# Side chains at an interface: a minibinder for a YgiT-type zinc finger

The target is a YgiT-type zinc finger protein from Paenibacillus, or possibly one domain of it.

Target sequence: MSVKACVMCGSTNLKKVDIDYPLESDSVKSLKIPATKCCHCGEEYINGREVKVIEQIVKTLNEQAVGA

The site spans the target's N-terminal loops, including Val7 and Met8, a strand from Glu43 to Asn47, and the following helix, which bears Lys52 and Glu55. We begin with a 94-residue minibinder.

Starting sequence: MEKVRKLIRKIVEEAGMNEIPNPKLFKKLKKIEDKKELEKALKKFFKNLALNADKPEKLKDVVKELKKELKKLSLDELKEVADMAYEIIKENAN

Co-folded model of the target and the binder:
Amino acid sequence: MSVKACVMCGSTNLKKVDIDYPLESDSVKSLKIPATKCCHCGEEYINGREVKVIEQIVKTLNEQAVGA
Amino acid sequence: MEKVRKLIRKIVEEAGMNEIPNPKLFKKLKKIEDKKELEKALKKFFKNLALNADKPEKLKDVVKELKKELKKLSLDELKEVADMAYEIIKENAN
């Protein structure tokens, strides 16, 4: 179920946007991903499955950098 | 902290969201260095999170009890609550 009320302000005025999601990696700096944005306060919401995948990718990239 | 974790899990499960707040939100919460300010922010966070449930009124007592528990916590423990909330929300998202 997509977010329907902003956790920071409670507004239900939400829109779909693309955001540049910064990565904690020297190799890949950011990814453009879809998000839901609160029109009132600007807080962003991201598909949880995508966040889990991104976190695993970043972990792998950082392990490769250390191992080198 | 186990009671706090169980209350958070109940709210998150009932909210049923497959989207999670941008992780930077939780980093911002953890940078708050005033106990009363962080406590207030977390209370608001969980109150608003509960609004995402199909029947938010069923969570009224859970949110009230969580607010009582947060009042008892130190600044460092409140920062742990922010981390705990992120992990539970992430775990519960599909």

However plausible they look, all structures and binding effects here are computed, not measured. Each step makes one or two swaps in the best design so far and is compared with it.

## Step 1: N18P

Problem: Would the N18P variant be preferred over the starting design for engaging the target?

Solution: No, the starting design is predicted to bind better. The binder's loop residue Asn18 forms backbone hydrogen bonds with the target's Met1 and Gly48. Proline still rests against Met1 but keeps only the Gly48 bond. Its ring leaves no backbone NH to donate, which probably explains the loss.

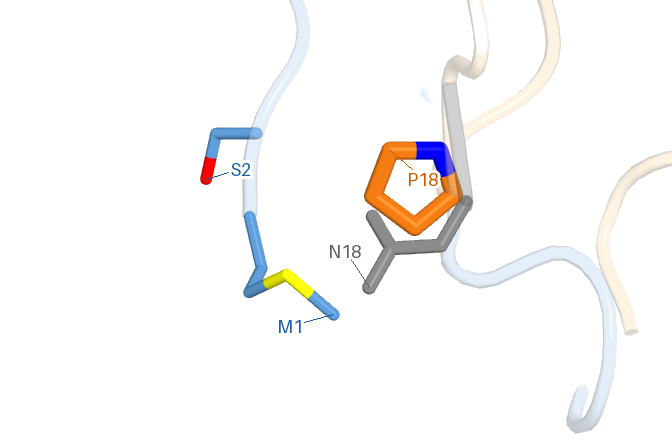
N18P near the target's Met1 and Ser2, with the old side chain gray, the new one orange and target residues blue. Dashes in these pictures mark polar contacts in a single prediction; a bond that most other predictions lack is treated as absent in the text.

## Step 2: E19F and L25F

Problem: Is predicted binding diminished in the variant with E19F and L25F?

Solution: Yes, greatly. Glu19, on the binder's strand, forms a salt bridge with the target's Lys16 and hydrogen bonds to its Thr36 and Val3 backbone. Phenylalanine packs there but supplies none of these bonds. In the binder's second helix, Phe25 meets the target's Met8 and Glu43 as leucine does. The lost polar network is a likely cause, though the swaps are not separated.

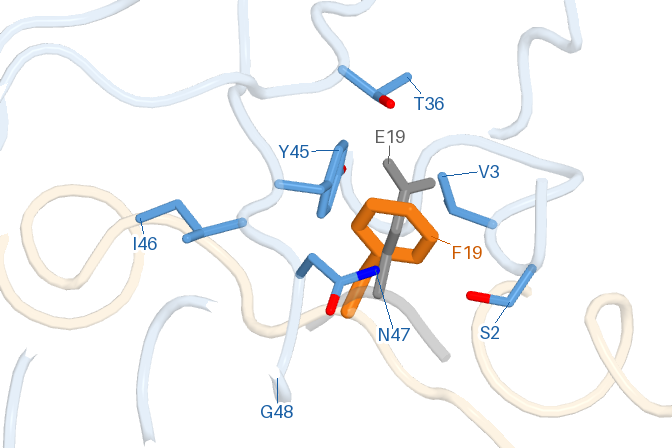
E19F among the target's Val3, Thr36, Tyr45 and Ile46.

## Step 3: K28R

Problem: Good or bad for binding: K28R?

Solution: Good, according to the prediction, so K28R is carried forward. In the binder's second helix, both lysine and arginine form a salt bridge with the target's Glu43. The partners alone don't explain the gain, but arginine's flat guanidinium group may pair better with the carboxylate.

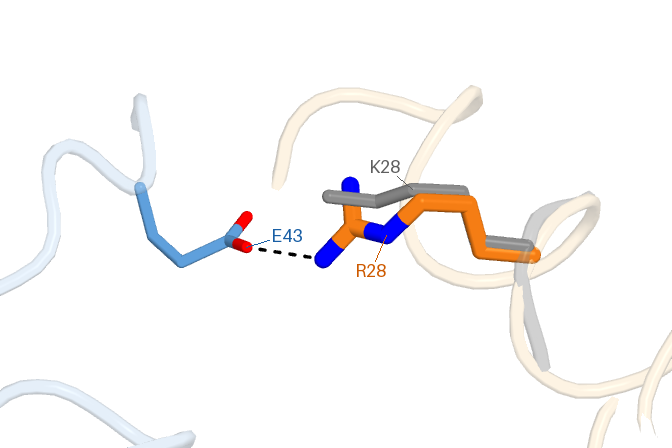
K28R beside the target's Glu43.

## Step 4: E19V and N22L

Problem: Say we engineer E19V and N22L into the binder. Gain, loss, or no real change in binding?

Solution: A large predicted loss. Valine cannot make the polar bonds of the binder's Glu19. In the loop after the binder's strand, Leu22 adds packing against the target's Ile19 and Tyr21 but gives up asparagine's side-chain hydrogen bond to Glu44. The binder's Lys27 also loses its salt bridge to the target's Glu24. Extra nonpolar contact seems a poor exchange, although either swap could be responsible.

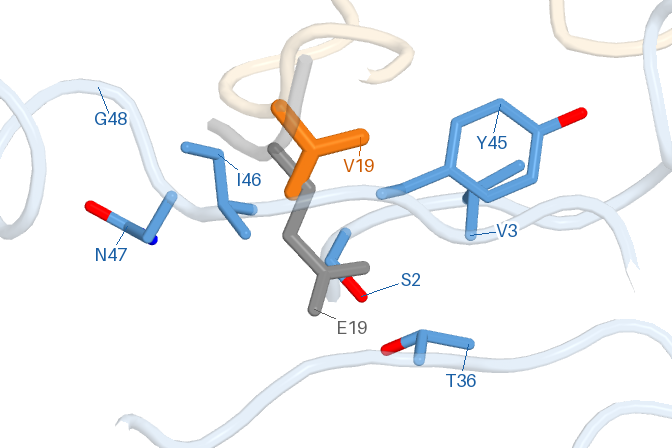
E19V among the target's Val3, Thr36, Tyr45 and Ile46.

## Step 5: L49I

Problem: What would you expect if L49I were applied to the binder?

Solution: Expect weaker binding. Either side chain, in the binder's third helix, lies against the target's Val7. Nearby, the binder's Asn48 loses touch with the target's Gly10, and its Asp54 loses a salt bridge to the target's Lys4. Isoleucine branches closer to the backbone and may fit this helix less comfortably.

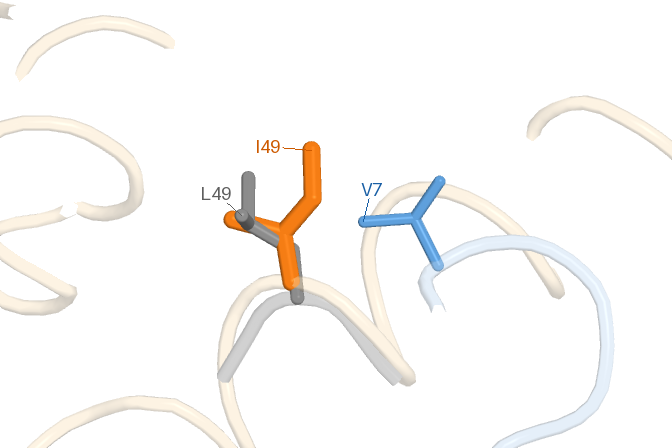
L49I beside the target's Val7.

## Step 6: K24S

Problem: How would K24S change the binder's engagement with the target?

Solution: It leaves modelled engagement about the same, and lysine stays. Lys24, in the binder's second helix, forms a salt bridge with the target's Glu44, whereas serine finds no lasting partner. That bridge apparently adds little. The binder's Asp54 parts from the target's Lys4 here too, so that loss alone is unlikely to explain step 5.

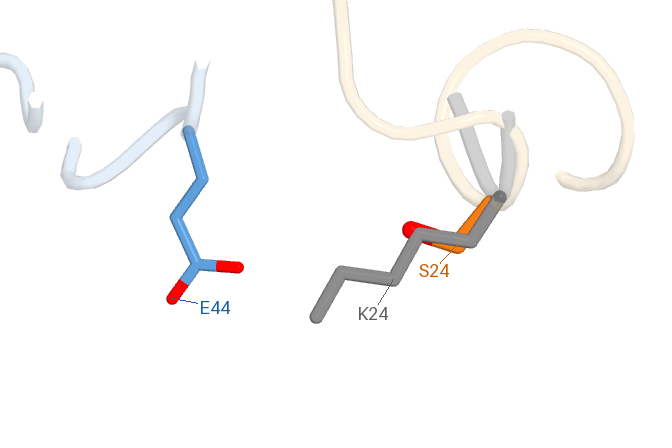
K24S near the target's Glu44.

## Step 7: P23V and K44R

Problem: Would a variant with P23V and K44R be preferred over the best design so far?

Solution: Yes, it is predicted to bind better, and both swaps join K28R. In the binder's third helix, Arg44 keeps lysine's hydrogen bond to the target's Met8 backbone and also packs against that residue. In the second helix, Val23 only grazes the target's Tyr21, where proline sits snugly, but the binder's Asn22 takes up that contact. The binder's Gly16 also gains a backbone bond with the target's Met1. Neither swap can be credited alone.

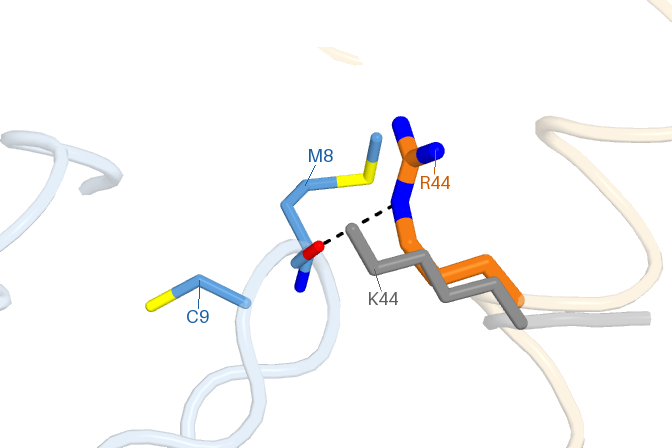
K44R beside the target's Met8 and Cys9.

## Step 8: R28A

Problem: Is predicted binding diminished in the R28A variant?

Solution: Yes. Alanine is short and uncharged, so the binder's salt bridge to the target's Glu43 disappears. Taken with step 3, this suggests that position 28 benefits from a long, positive side chain.

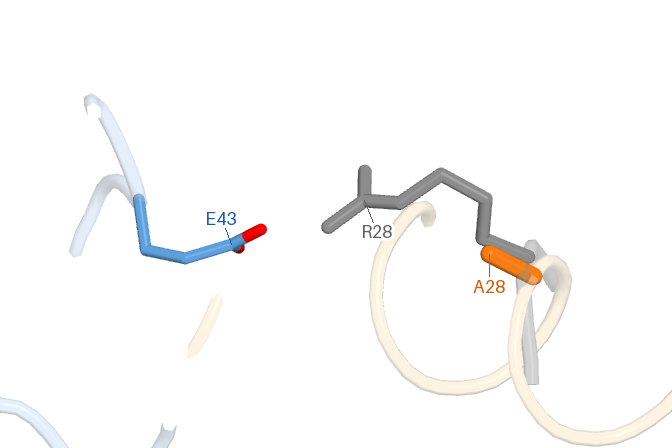
R28A near the target's Glu43.

## Step 9: N48R

Problem: Good or bad for binding: N48R?

Solution: Bad, the prediction says. Asn48, in the binder's third helix, hydrogen-bonds to the target's Val7 backbone and packs against Val7 and Gly10. Arginine touches more of that loop and bonds to the Met8 backbone instead, while the binder's Arg44 loses its hold on Met8. The two arginines may be competing for one spot.

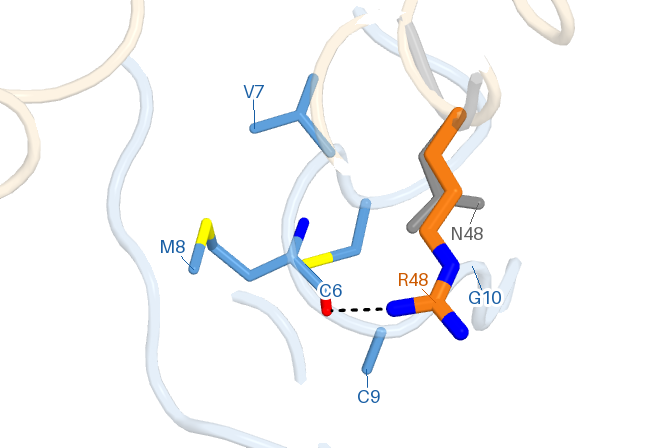
N48R along the target's loop from Cys6 to Gly10.

## Step 10: F45L and A93K

Problem: Say we engineer F45L and A93K into the binder. Gain, loss, or no real change?

Solution: A predicted loss. In the binder's third helix, Leu45 keeps phenylalanine's contact with the target's Val7 and adds Met8. Near the binder's C-terminus, Ala93 makes a backbone hydrogen bond to the target's Lys52, whereas Lys93 brings a like charge close to it. Repulsion is a plausible cause, but removing the aromatic ring may also matter.

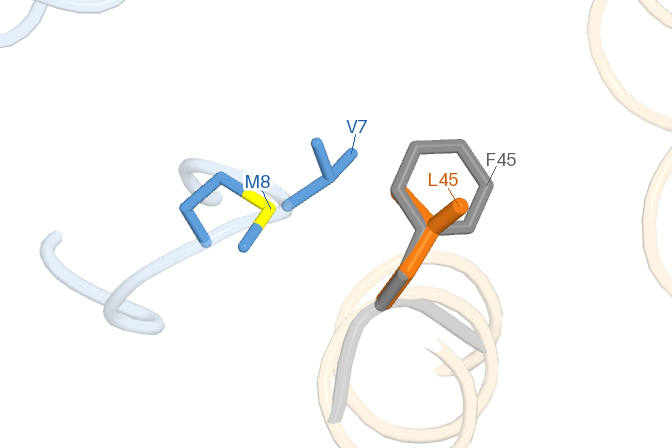
F45L beside the target's Val7 and Met8.

## Step 11: K24A

Problem: What would you expect if K24A were applied to the binder?

Solution: Expect roughly unchanged binding, so lysine remains. Alanine, like serine, gives up the salt bridge to the target's Glu44 with no evident penalty. Two swaps now suggest that this charge pair is dispensable, unlike the one at binder position 28.

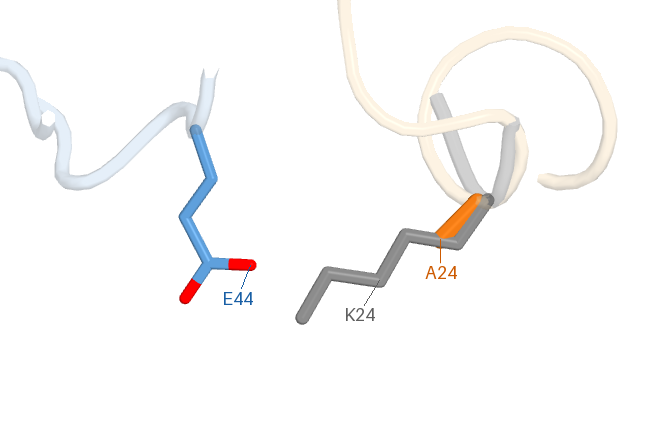
K24A near the target's Glu44.

## Step 12: E19R

Problem: How would E19R change the binder's engagement with the target?

Solution: It sharply weakens predicted engagement. Arginine packs against the target's N-terminus and strand, but the bonds to its Lys16, Thr36 and Val3 backbone all vanish. This swap comes alone, so it ties a large loss directly to position 19. The site appears to need a negatively charged hydrogen-bond acceptor, and arginine is a positive donor.

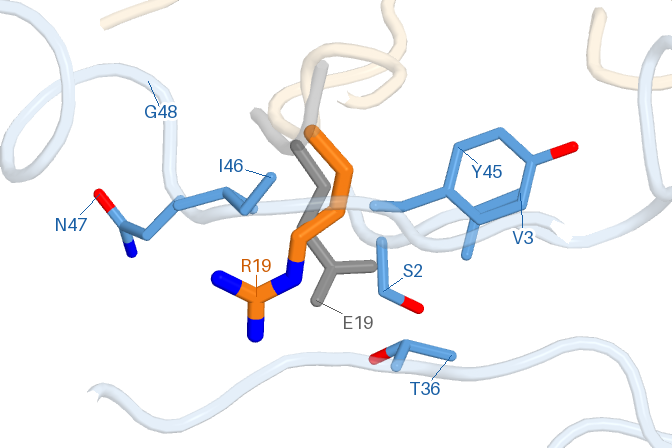
E19R among the target's Val3, Thr36, Tyr45 and Ile46.

## Step 13: N48Q and K90V

Problem: Would a variant with N48Q and K90V be preferred over the best design so far?

Solution: No, it is predicted to bind far worse. Gln48, one carbon longer than asparagine, still touches the target's Val7 but loses the bond to its backbone and the contact with Gly10. In the binder's fifth helix, Val90 keeps lysine's contacts with the target's Lys52 but cannot form the salt bridge to Glu55. Each swap removes a polar link, and their shares are unknown.

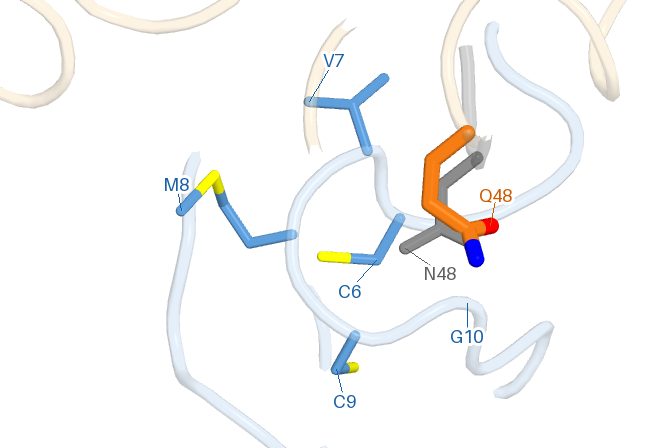
N48Q along the target's loop from Cys6 to Gly10.

## Step 14: L25F and Y86E

Problem: Is predicted binding diminished in the variant with L25F and Y86E?

Solution: Yes, severely. Phe25 keeps leucine's contact with the target's Met8 but trades Glu43 for Val7. In the binder's fifth helix, Tyr86 hydrogen-bonds to the target's Glu55; glutamate makes no stable contact and may be repelled. The binder's Lys90 also lets go of the target's Lys52. Either swap may contribute.

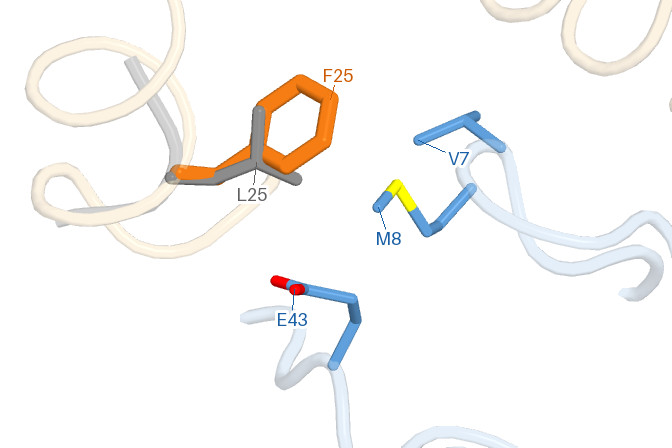
L25F near the target's Val7, Met8 and Glu43.

## Step 15: L25Y and R28S

Problem: Good or bad for binding: L25Y with R28S?

Solution: Very bad, as modelled. Tyr25 keeps leucine's contacts with the target's Met8 and Glu43, while Ser28 forfeits the salt bridge to Glu43. The drop exceeds that for R28A, hinting that a bulky ring at position 25 adds a cost, though serine may simply be worse than alanine.

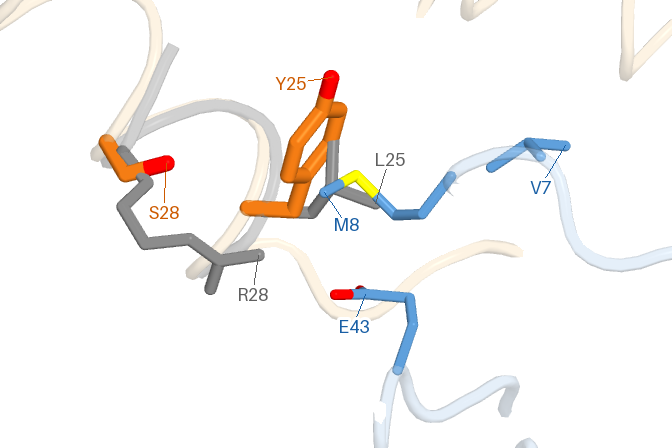
L25Y and R28S near the target's Val7, Met8 and Glu43.

## Step 16: E19S and Y86K

Problem: Say we engineer E19S and Y86K into the binder. Gain, loss, or no real change?

Solution: A large predicted loss. Ser19 only brushes the target and makes none of glutamate's polar bonds. Lys86 loses tyrosine's hydrogen bond to the target's Glu55 and, despite its complementary charge, forms no salt bridge there. The result fits the other swaps at position 19, but the blame cannot be divided.

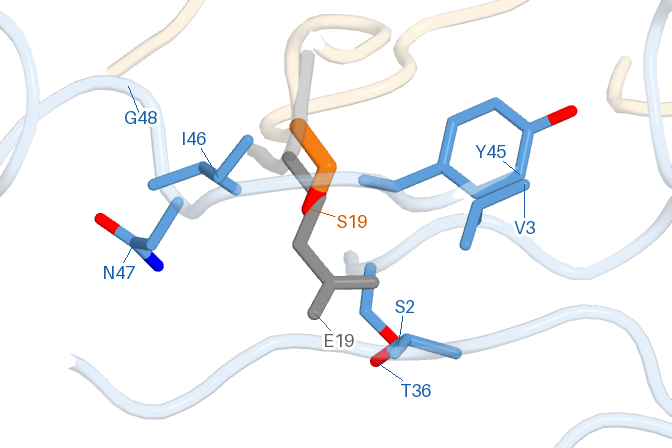
E19S near the target's Val3, Thr36, Tyr45 and Ile46.

## Step 17: N18D

Problem: What would you expect if N18D were applied to the binder?

Solution: Expect about the same binding, so asparagine stays. Aspartate preserves both backbone bonds, to the target's Met1 and Gly48, and adds a side-chain bond to the Met1 backbone without clear benefit. Taken with N18P, this suggests that the backbone matters most here.

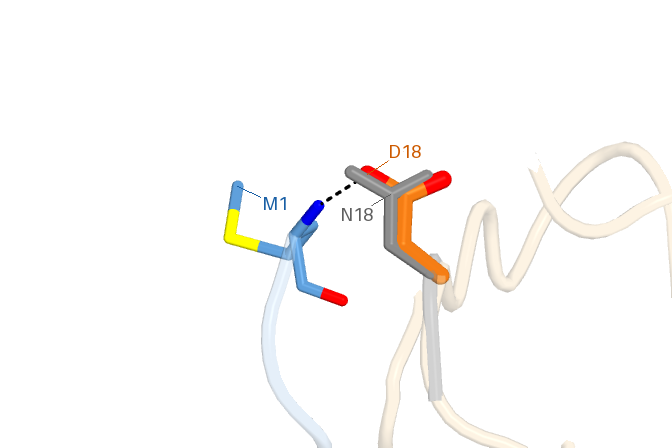
N18D beside the target's Met1.

## The resulting design

The best design overall carries P23V, K28R and K44R. It is predicted to bind better than the starting design, with a confidently modelled interface.

Final sequence: MEKVRKLIRKIVEEAGMNEIPNVKLFKRLKKIEDKKELEKALKRFFKNLALNADKPEKLKDVVKELKKELKKLSLDELKEVADMAYEIIKENAN

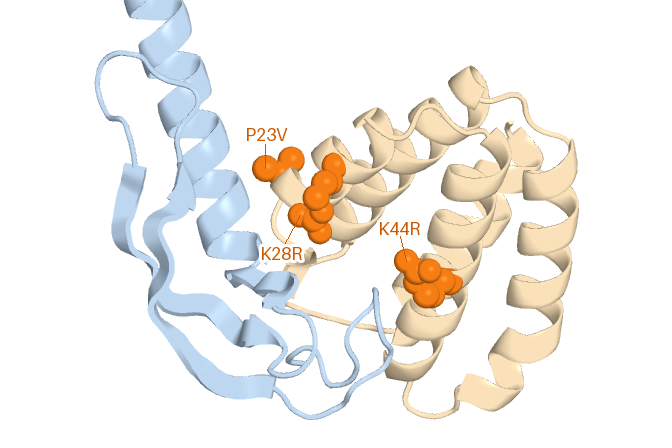
The final complex, with the target pale blue, the binder pale orange and side chains that differ from the start as orange spheres.

## What this target wants

At the centre, the predictions favor glutamate at binder position 19, bonded to the target's Lys16, Thr36 and Val3 backbone. Every variant replacing it fares far worse. Around it, binder residues 18, 20 and 22 pair backbone to backbone with the target, and proline at 18 is disfavored.

Opposite the target's Glu43, they favor arginine at binder position 28 over lysine or alanine. By contrast, position 24 tolerates small, neutral side chains.

Around the target's Val7 and Met8, they favor the binder's compact Asn48 over a longer side chain, and Leu49 over isoleucine. Arg44 is favored together with Val23.

Evidence for the binder's Asn22, Leu25, Phe45, Tyr86 and Lys90 comes only from paired swaps. It tentatively favors keeping them, with Tyr86 and Lys90 holding the target's Glu55, and avoiding aromatic rings at 25 or a positive charge at 93. Overall, the predictions favor well-placed polar bonds over simply touching more of the target.